The target is a YbaB/EbfC family nucleoid-associated protein from an Elusimicrobiota bacterium.

Target sequence: MFEKMKQLMDMRKMAQEAERRLGETRVEKSALGGKLRIVVDGNHRVESLFIDDSLLNPAQKTVVEKALAALLTETAEAVKREAASKAMEMMKGMKLPGM

Starting nanobody, numbered sequentially along the chain: QVQLQESGGGLVQAGGSLKLSCTASGLTISDYEMGWFRQIARKKREFVASIASTGGTTNYLDSVKGRFIISRDDAKNTLYLQMNSLKPEDTAVYYCAALTAVRTGGPLRMRLYWGQGTQVTVSS

Predicted complex (target, then binder):
Amino acid sequence: MFEKMKQLMDMRKMAQEAERRLGETRVEKSALGGKLRIVVDGNHRVESLFIDDSLLNPAQKTVVEKALAALLTETAEAVKREAASKAMEMMKGMKLPGM
Amino acid sequence: QVQLQESGGGLVQAGGSLKLSCTASGLTISDYEMGWFRQIARKKREFVASIASTGGTTNYLDSVKGRFIISRDDAKNTLYLQMNSLKPEDTAVYYCAALTAVRTGGPLRMRLYWGQGTQVTVSS
């Protein structure tokens, strides 16, 4: 019981530190030849969004909608992997209790 | 239900080789940072190797670098550890690990899954 509680608390501490480090990272993704760009930090906080003026008209609606949906999905996956990567890096220096 | 199943352990002479496999069910390993840990009797688990889901980046415990090769086959949902030039000090239970971090509207939460382990015994 106490070993399981200690393991859970250690995982919470690791997650808190990973979250701090992730706030310092940036993921940038783009689409449509750079006319659509997003920057998100490692905690999914959107820092900036750029849409080229040539995309801001009704004729481009479907093109932008498809590209943005794909971009958001791609960005979310990249941020998720950064979180796990930071956590794995932190685990490299740890000795963990056996389960 | 998530399950990681290791296989390929056994008894081997020093200098020999073994290849460990870890097949996952209930999760897709391409979504996870994958790694191998080992537990020497009466000691805590120690990191052995990890492989990133992107970019192919690998990391190794210094004492196994150059002898062990981690790899993944996402299509087979399987992680591997090729262990060469085995030494008696490599004797341990080897565990597969899958790690991801998730956020559901609150603080970051880690999800860590372990396999049941496979015994590797290296005799001199």

Every structure and binding effect described here is computed, not measured.

What does N59D+L108H do to the starting nanobody?

Prediction: Binding stays about the same. The substitutions add a negative charge to CDR2 and a polar ring to CDR3, but neither version has a reliable placement on the target. The starting design remains the parent sequence.

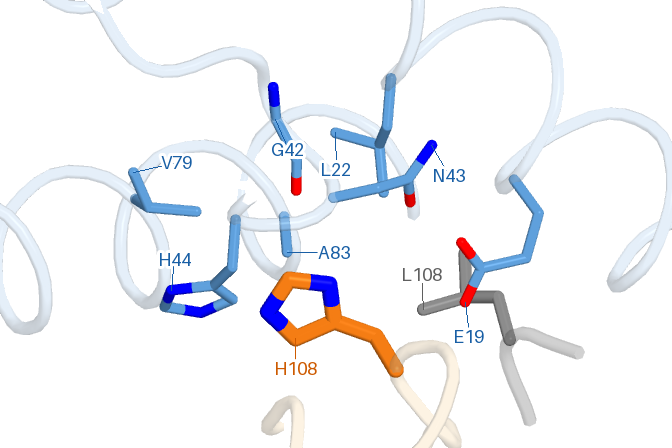
L108H near target Glu19, Leu22 and His44, with the old side chain gray, the new one orange and target residues blue. Each close-up shows one of several predicted models, with close polar atoms joined by dashes; the description keeps to bonds found in a majority of the models.

How does L99R+T100L fare?

Prediction: It weakens binding. CDR3 exchanges a hydrophobic side chain for a charged one and gains a leucine next door. With the binding geometry still uncertain, no contact explains the loss.

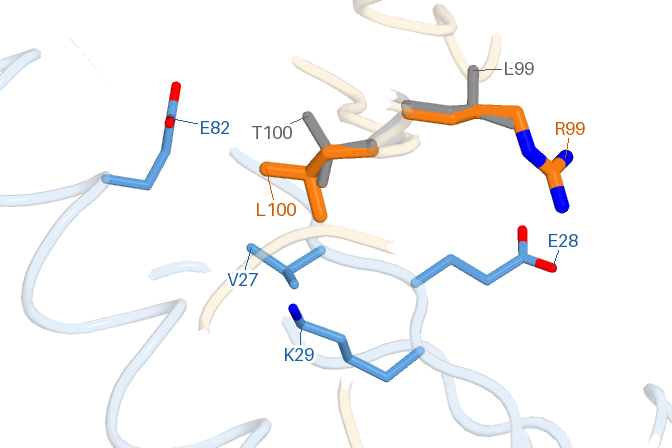
L99R+T100L near target Val27, Glu28, Lys29 and Glu82, with the old binder laid onto the new pose.

What about E33I+R103N?

Prediction: The complex is destabilized. This mutant removes a negative charge from CDR1 and a positive one from CDR3. It has no dependable pose either, so the cause is unclear.

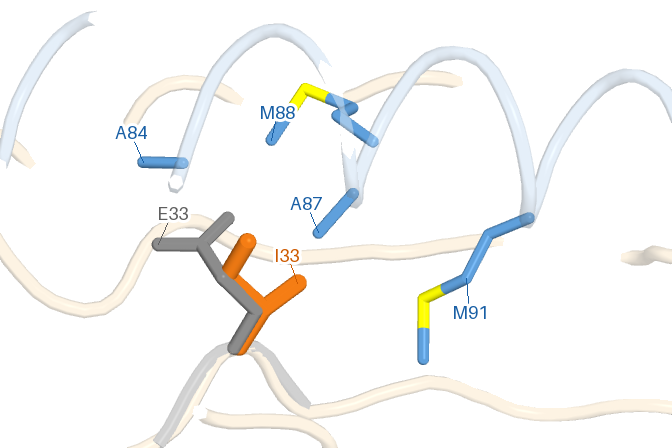
E33I near target Ala84, Ala87, Met88 and Met91, with the old binder laid onto the new pose.

What happens with L99N+A101V?

Prediction: Binding weakens. CDR3 position 99 turns polar and position 101 grows bulkier, but their partners on the target remain unresolved.

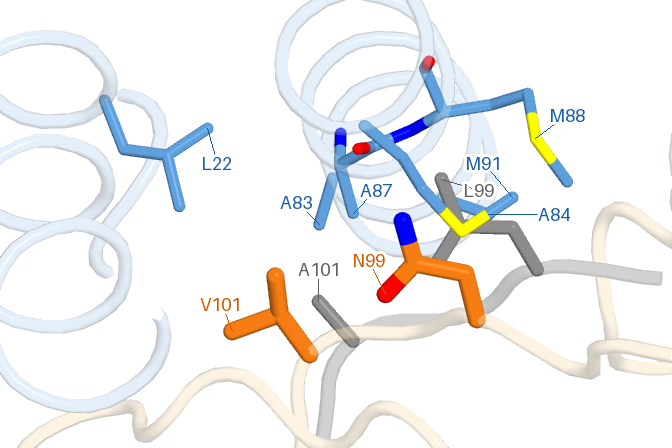
L99N+A101V near target Ala83, Ala84, Ala87 and Met88.

How does S53E+L108Y compare with the parent sequence?

Prediction: It destabilizes the complex. An acid in CDR2 and a large aromatic in CDR3 leave the nanobody without a defined position, and neither can be singled out.

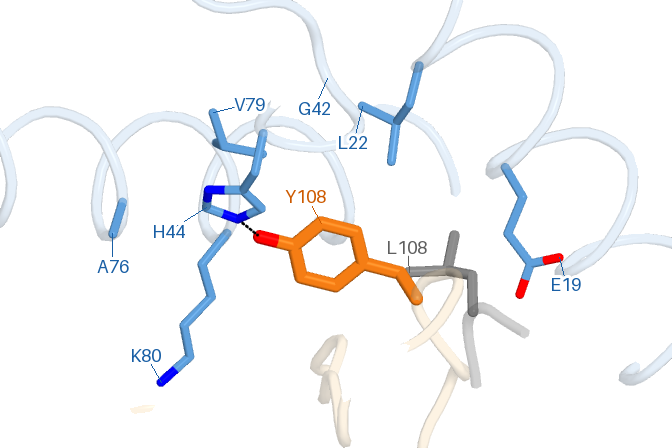
L108Y near target Glu19, Leu22, His44 and Val79.

What is the effect of M34N?

Prediction: Binding is essentially unchanged. Shortening this CDR1 side chain and making it polar does not settle the pose.

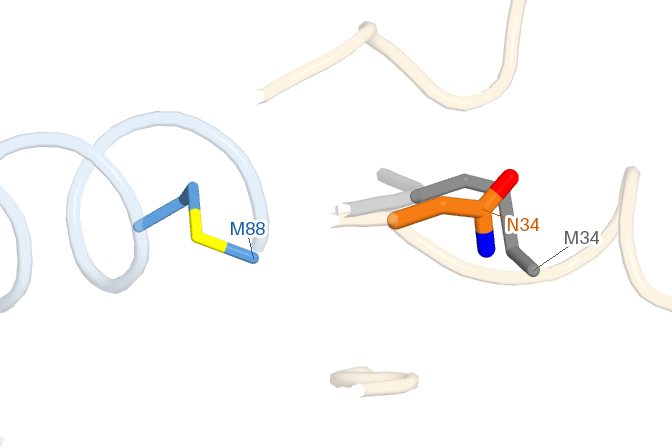
M34N near target Met88.

And D31E+A101T?

Prediction: Stability is much as before. The CDR1 acid lengthens and CDR3 gains a hydroxyl, with still no trustworthy interface to examine.

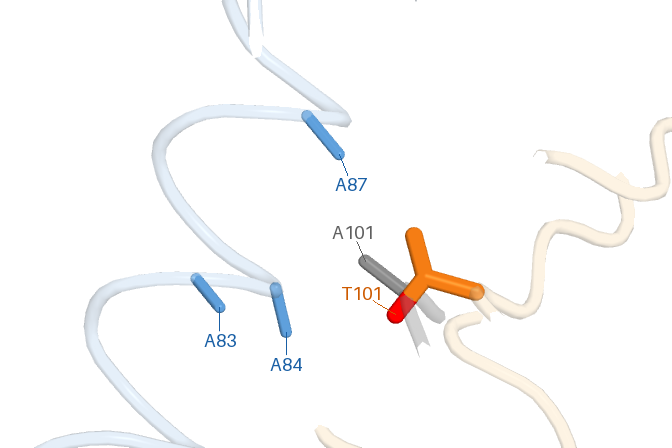
A101T near target Ala83, Ala84 and Ala87.

What does S30N do?

Prediction: It makes little difference to binding. One small polar CDR1 residue replaces another, and the placement stays uncertain.

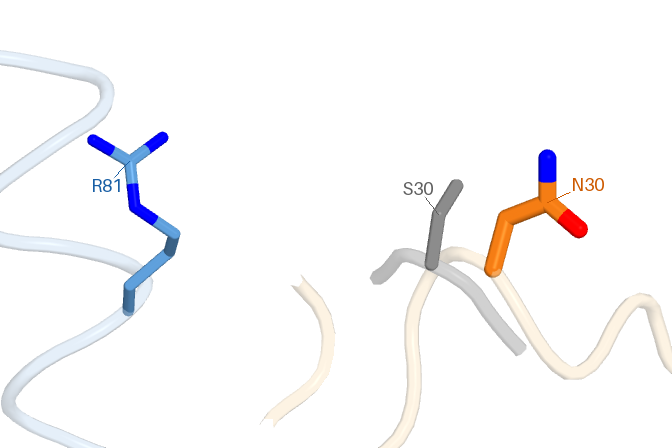
S30N near target Arg81.

How does T54I fare?

Prediction: It strengthens binding. The nanobody now takes up a defined pose, with Ile54 in CDR2 resting against target Arg81. Arginine has a hydrocarbon stem beneath its charged tip, which plausibly suits isoleucine better than the smaller, more polar threonine. This mutant becomes the parent sequence.

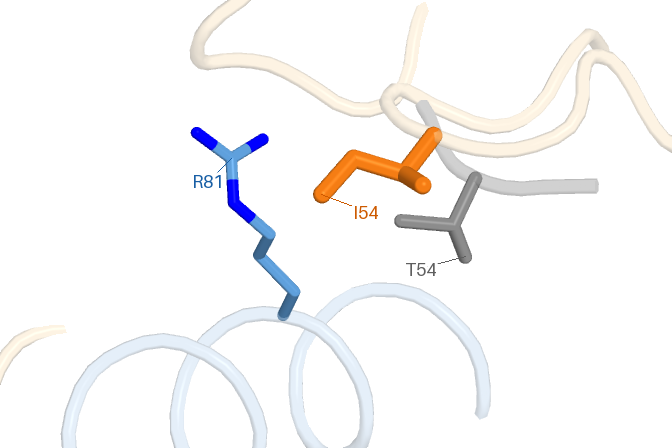
T54I beside target Arg81.

What happens with S30T+L99F?

Prediction: Binding is greatly weakened. In the parent sequence, the backbone of Ser30 hydrogen-bonds to target Arg81, and Leu99 lies against target Ala87 and Met88. The mutant loses that defined pose. A rigid ring may be too large for this stretch of helix, although S30T could also contribute.

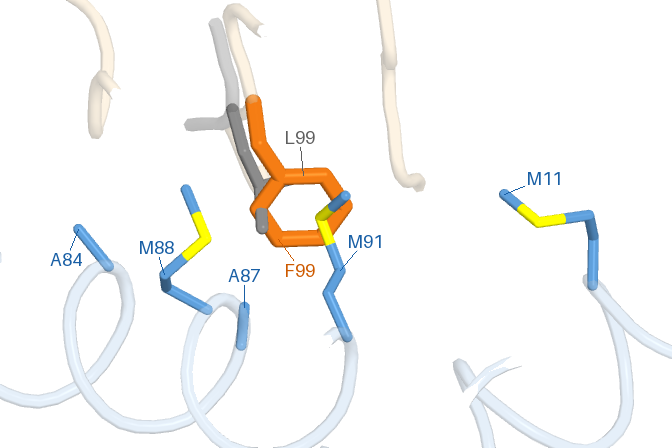
L99F near target Ala84, Ala87, Met88 and Met91.

What about P107R+M110L?

Prediction: This CDR3 pair stabilizes the complex. Pro107 only grazes target Glu19, and Arg107 finds no consistent partner. Met110 touches target Met11, Ala15, Ala83 and Ala87, whereas Leu110 sits against Leu22 and Ala87. Meanwhile, nanobody Arg103 loses its salt bridge to target Glu19, and nanobody Leu108 leaves target Ala83.

Leucine may fit this hydrophobic surface better, but the contacts do not clearly account for the gain. Both substitutions join the parent sequence.

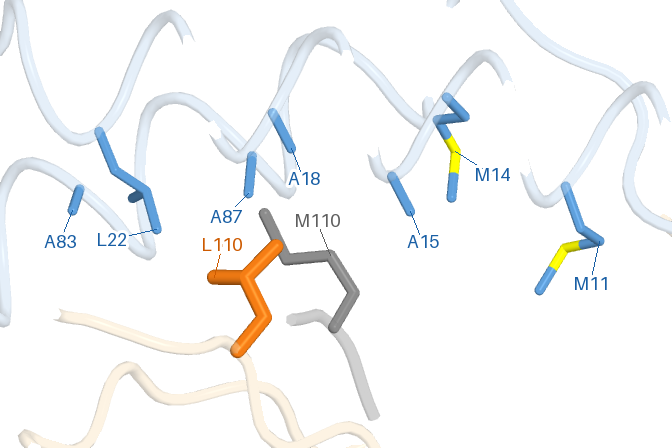
M110L among target Met11, Ala15, Leu22, Ala83 and Ala87.

What does T104V+R107P do?

Prediction: It weakens binding. CDR3 position 104 has no lasting contact as either residue, and the restored Pro107 again brushes target Glu19. Nanobody Arg103 trades a hydrogen bond to target His44 for the Glu19 salt bridge, while Ala101 and Leu108 meet target Ala83.

These added contacts do not explain a loss. The result hints that Arg107 is useful, but T104V confounds the comparison.

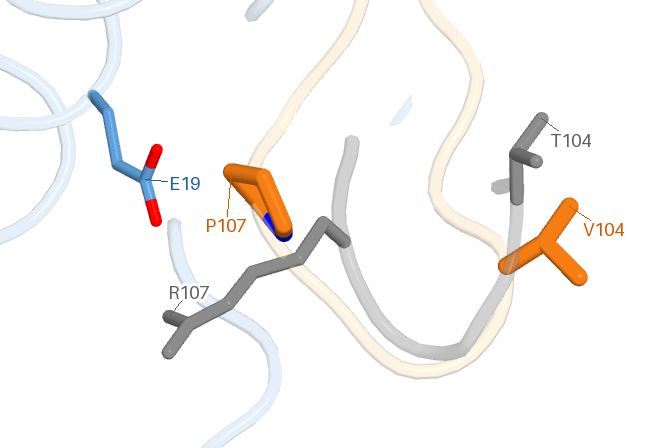
T104V+R107P near target Glu19, with the old binder laid onto the new pose.

How does G106S+L112F compare?

Prediction: The complex is less stable. In CDR3, Gly106 lightly touches target His44, and Ser106 is just as marginal against Asn43. Phe112 keeps the leucine's contact with target Met91 and also reaches Met11 and Ala15. The ring may fit poorly despite its reach, or the loop may miss the flexibility of glycine.

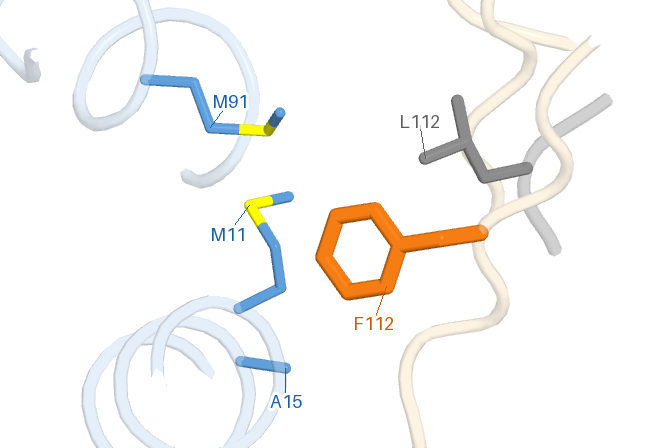
L112F beside target Met11, Ala15 and Met91.

What is the effect of S30L+S53E?

Prediction: Binding weakens. Neither Ser30 nor Leu30 holds on to the target. Ser53 skims target Arg81, while Glu53 lies along it and forms a salt bridge. Elsewhere, nanobody Lys44 meets target Pro97, Ala101 meets target Ala83 and Ala84, and Arg103 loses its hydrogen bond to target His44.

Both mutants containing S53E fare worse, so the salt bridge may not repay the cost of stripping water from the charges. Neither tests it alone, however.

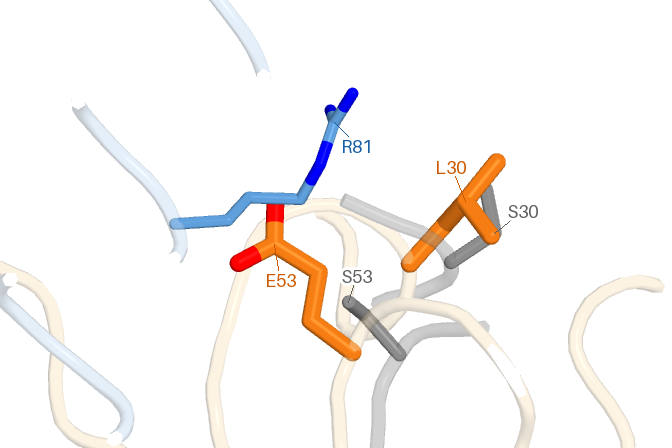
S30L+S53E near target Arg81.

What happens with G35I+R103I?

Prediction: The complex is strongly destabilized. Gly35 in CDR1 sits just within reach of target Met88, and Arg103 rests on target His44 and hydrogen-bonds to it. With both replaced, the pose is no longer reliable. Isoleucine may crowd the space at position 35, and it cannot make arginine's side-chain hydrogen bonds at 103. Either could be responsible.

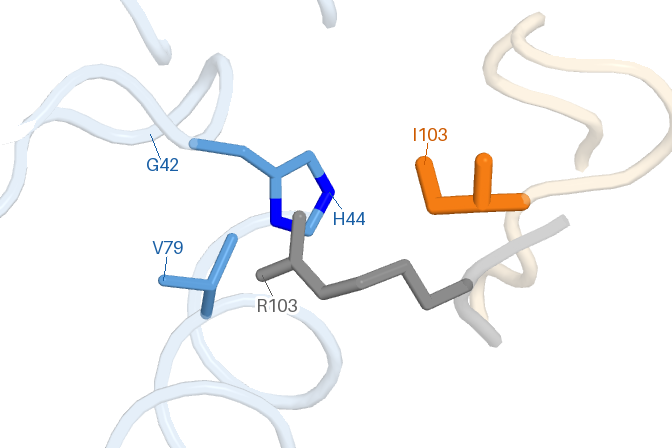
R103I near target Gly42, His44 and Val79.

How does L112F fare alone?

Prediction: It weakens binding. Phe112 adds target Met11 to the existing Met91 contact, yet leucine is preferred, probably for its size or shape. This substitution could therefore account for the loss with G106S+L112F.

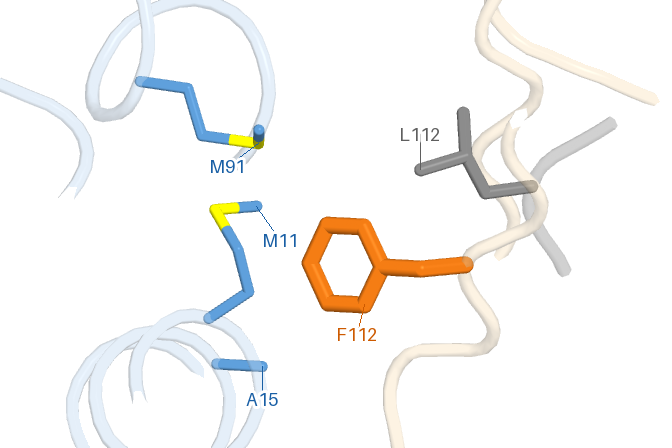
L112F near target Met11, Ala15 and Met91.

What does L99A do?

Prediction: Binding strengthens. Ala99 keeps the leucine's contacts with target Ala87 and Met88 and adds Met91 as the pose shifts. Nanobody Phe37 moves from target Leu96 to Lys92, and Lys44 leaves target Lys95 and Leu96. Nanobody Ala97 meets target Met91, and the Leu110 backbone hydrogen-bonds to target Glu19.

A small side chain probably lets CDR3 settle closer to the helix. That fits the losses with the larger arginine, asparagine and phenylalanine here, although each came with another substitution. L99A enters the parent sequence.

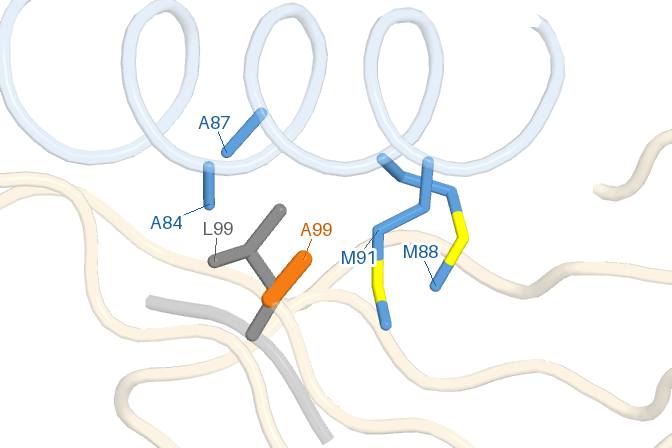
L99A beside target Ala84, Ala87, Met88 and Met91.

What about A97N+A98P?

Prediction: Binding weakens sharply. At the base of CDR3, Ala97 rests against target Met91 and Ala98 just reaches it, but the mutant has no dependable pose. Asparagine brings a polar group to a hydrophobic contact, and proline restricts the backbone and removes its hydrogen-bond donor. Either might disrupt the loop's seating.

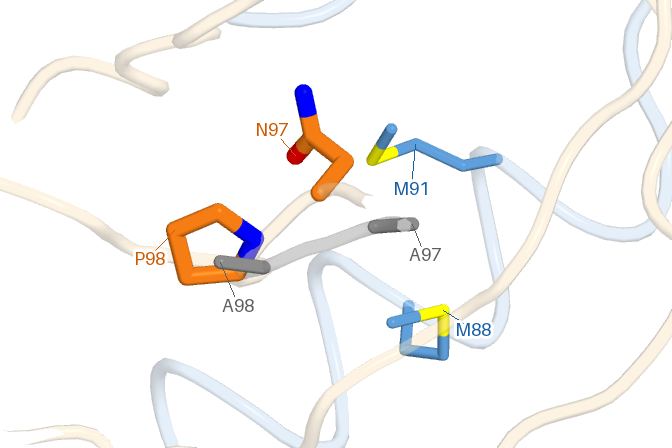
A97N+A98P near target Met88 and Met91.

How does S53V+R109E compare?

Prediction: It stabilizes the complex. Ser53 has no consistent partner in the parent sequence, while Val53 lightly touches target Ala84. Arg109 in CDR3 sits near the similarly charged target Arg12, and Glu109 removes that pairing without forming a steady contact itself.

Nanobody Ala101 gains target Ala83, and Arg103 forms a salt bridge to target Glu19 and a hydrogen bond to Asn43. Ala99 loses target Met91, and Leu110 lets go of Glu19. Reduced repulsion is a plausible reason for the gain, though the two substitutions cannot be separated. Both are kept.

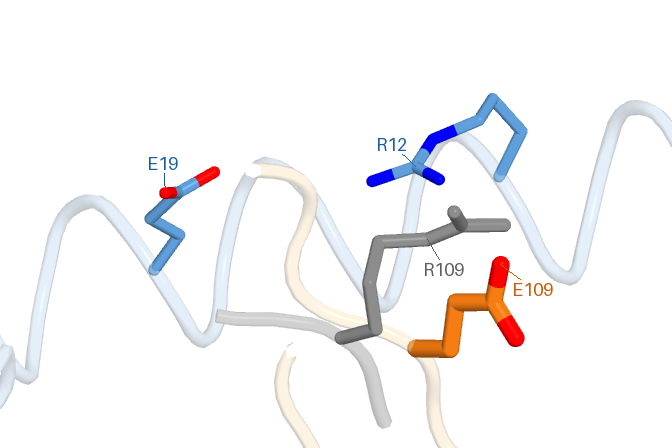
R109E near target Arg12 and Glu19.

The best design is this last mutant, carrying S53V+T54I+L99A+P107R+R109E+M110L. It has a well-defined modelled interface and is predicted to bind far more strongly than the starting nanobody.

Final sequence: QVQLQESGGGLVQAGGSLKLSCTASGLTISDYEMGWFRQIARKKREFVASIAVIGGTTNYLDSVKGRFIISRDDAKNTLYLQMNSLKPEDTAVYYCAAATAVRTGGRLELRLYWGQGTQVTVSS

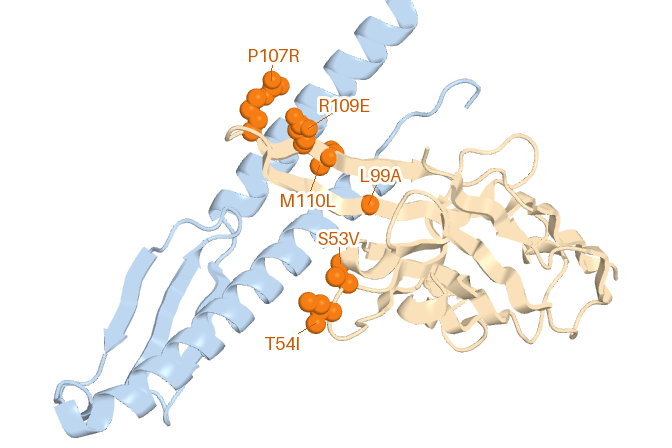
The whole final complex, with the target pale blue, the binder pale orange and side chains that differ from the start as orange spheres.

Against this target, the predictions favor a closely fitted hydrophobic surface on its methionine- and alanine-rich helices. In CDR3, small side chains suit positions 97, 99 and 101, facing target Met91, Ala87 and Met88, and Ala83 respectively. Leucines at 108, 110 and 112 cover a patch that includes target Met11, Met14, Ala15, Leu22, Met90 and Met91. In CDR2, a branched hydrophobic residue at 54 fits against target Glu77 and hydrogen-bonds through its backbone to Arg81.

Glu33 in CDR1 adds contact with target Ala84 and Met88. Framework residues Phe37, Arg45, Phe47 and Trp114 extend the interface across the target from Met88 to Met99. Arginine at 103 supplies polar links to target Glu19 and Asn43, and both mutants that replace it, each with a second substitution, fare worse.

The predictions argue against bulk at 99 and phenylalanine at 112. Less certainly, they disfavor glutamate at 53, a large residue at 35, polar or proline residues at 97 and 98, and positive charge at 109. Like charges remain close at nanobody Arg107 and target Arg12, and at nanobody Lys44 and target Lys95, so some are evidently tolerated. Overall, a snug fit appears to matter more than extra contacts.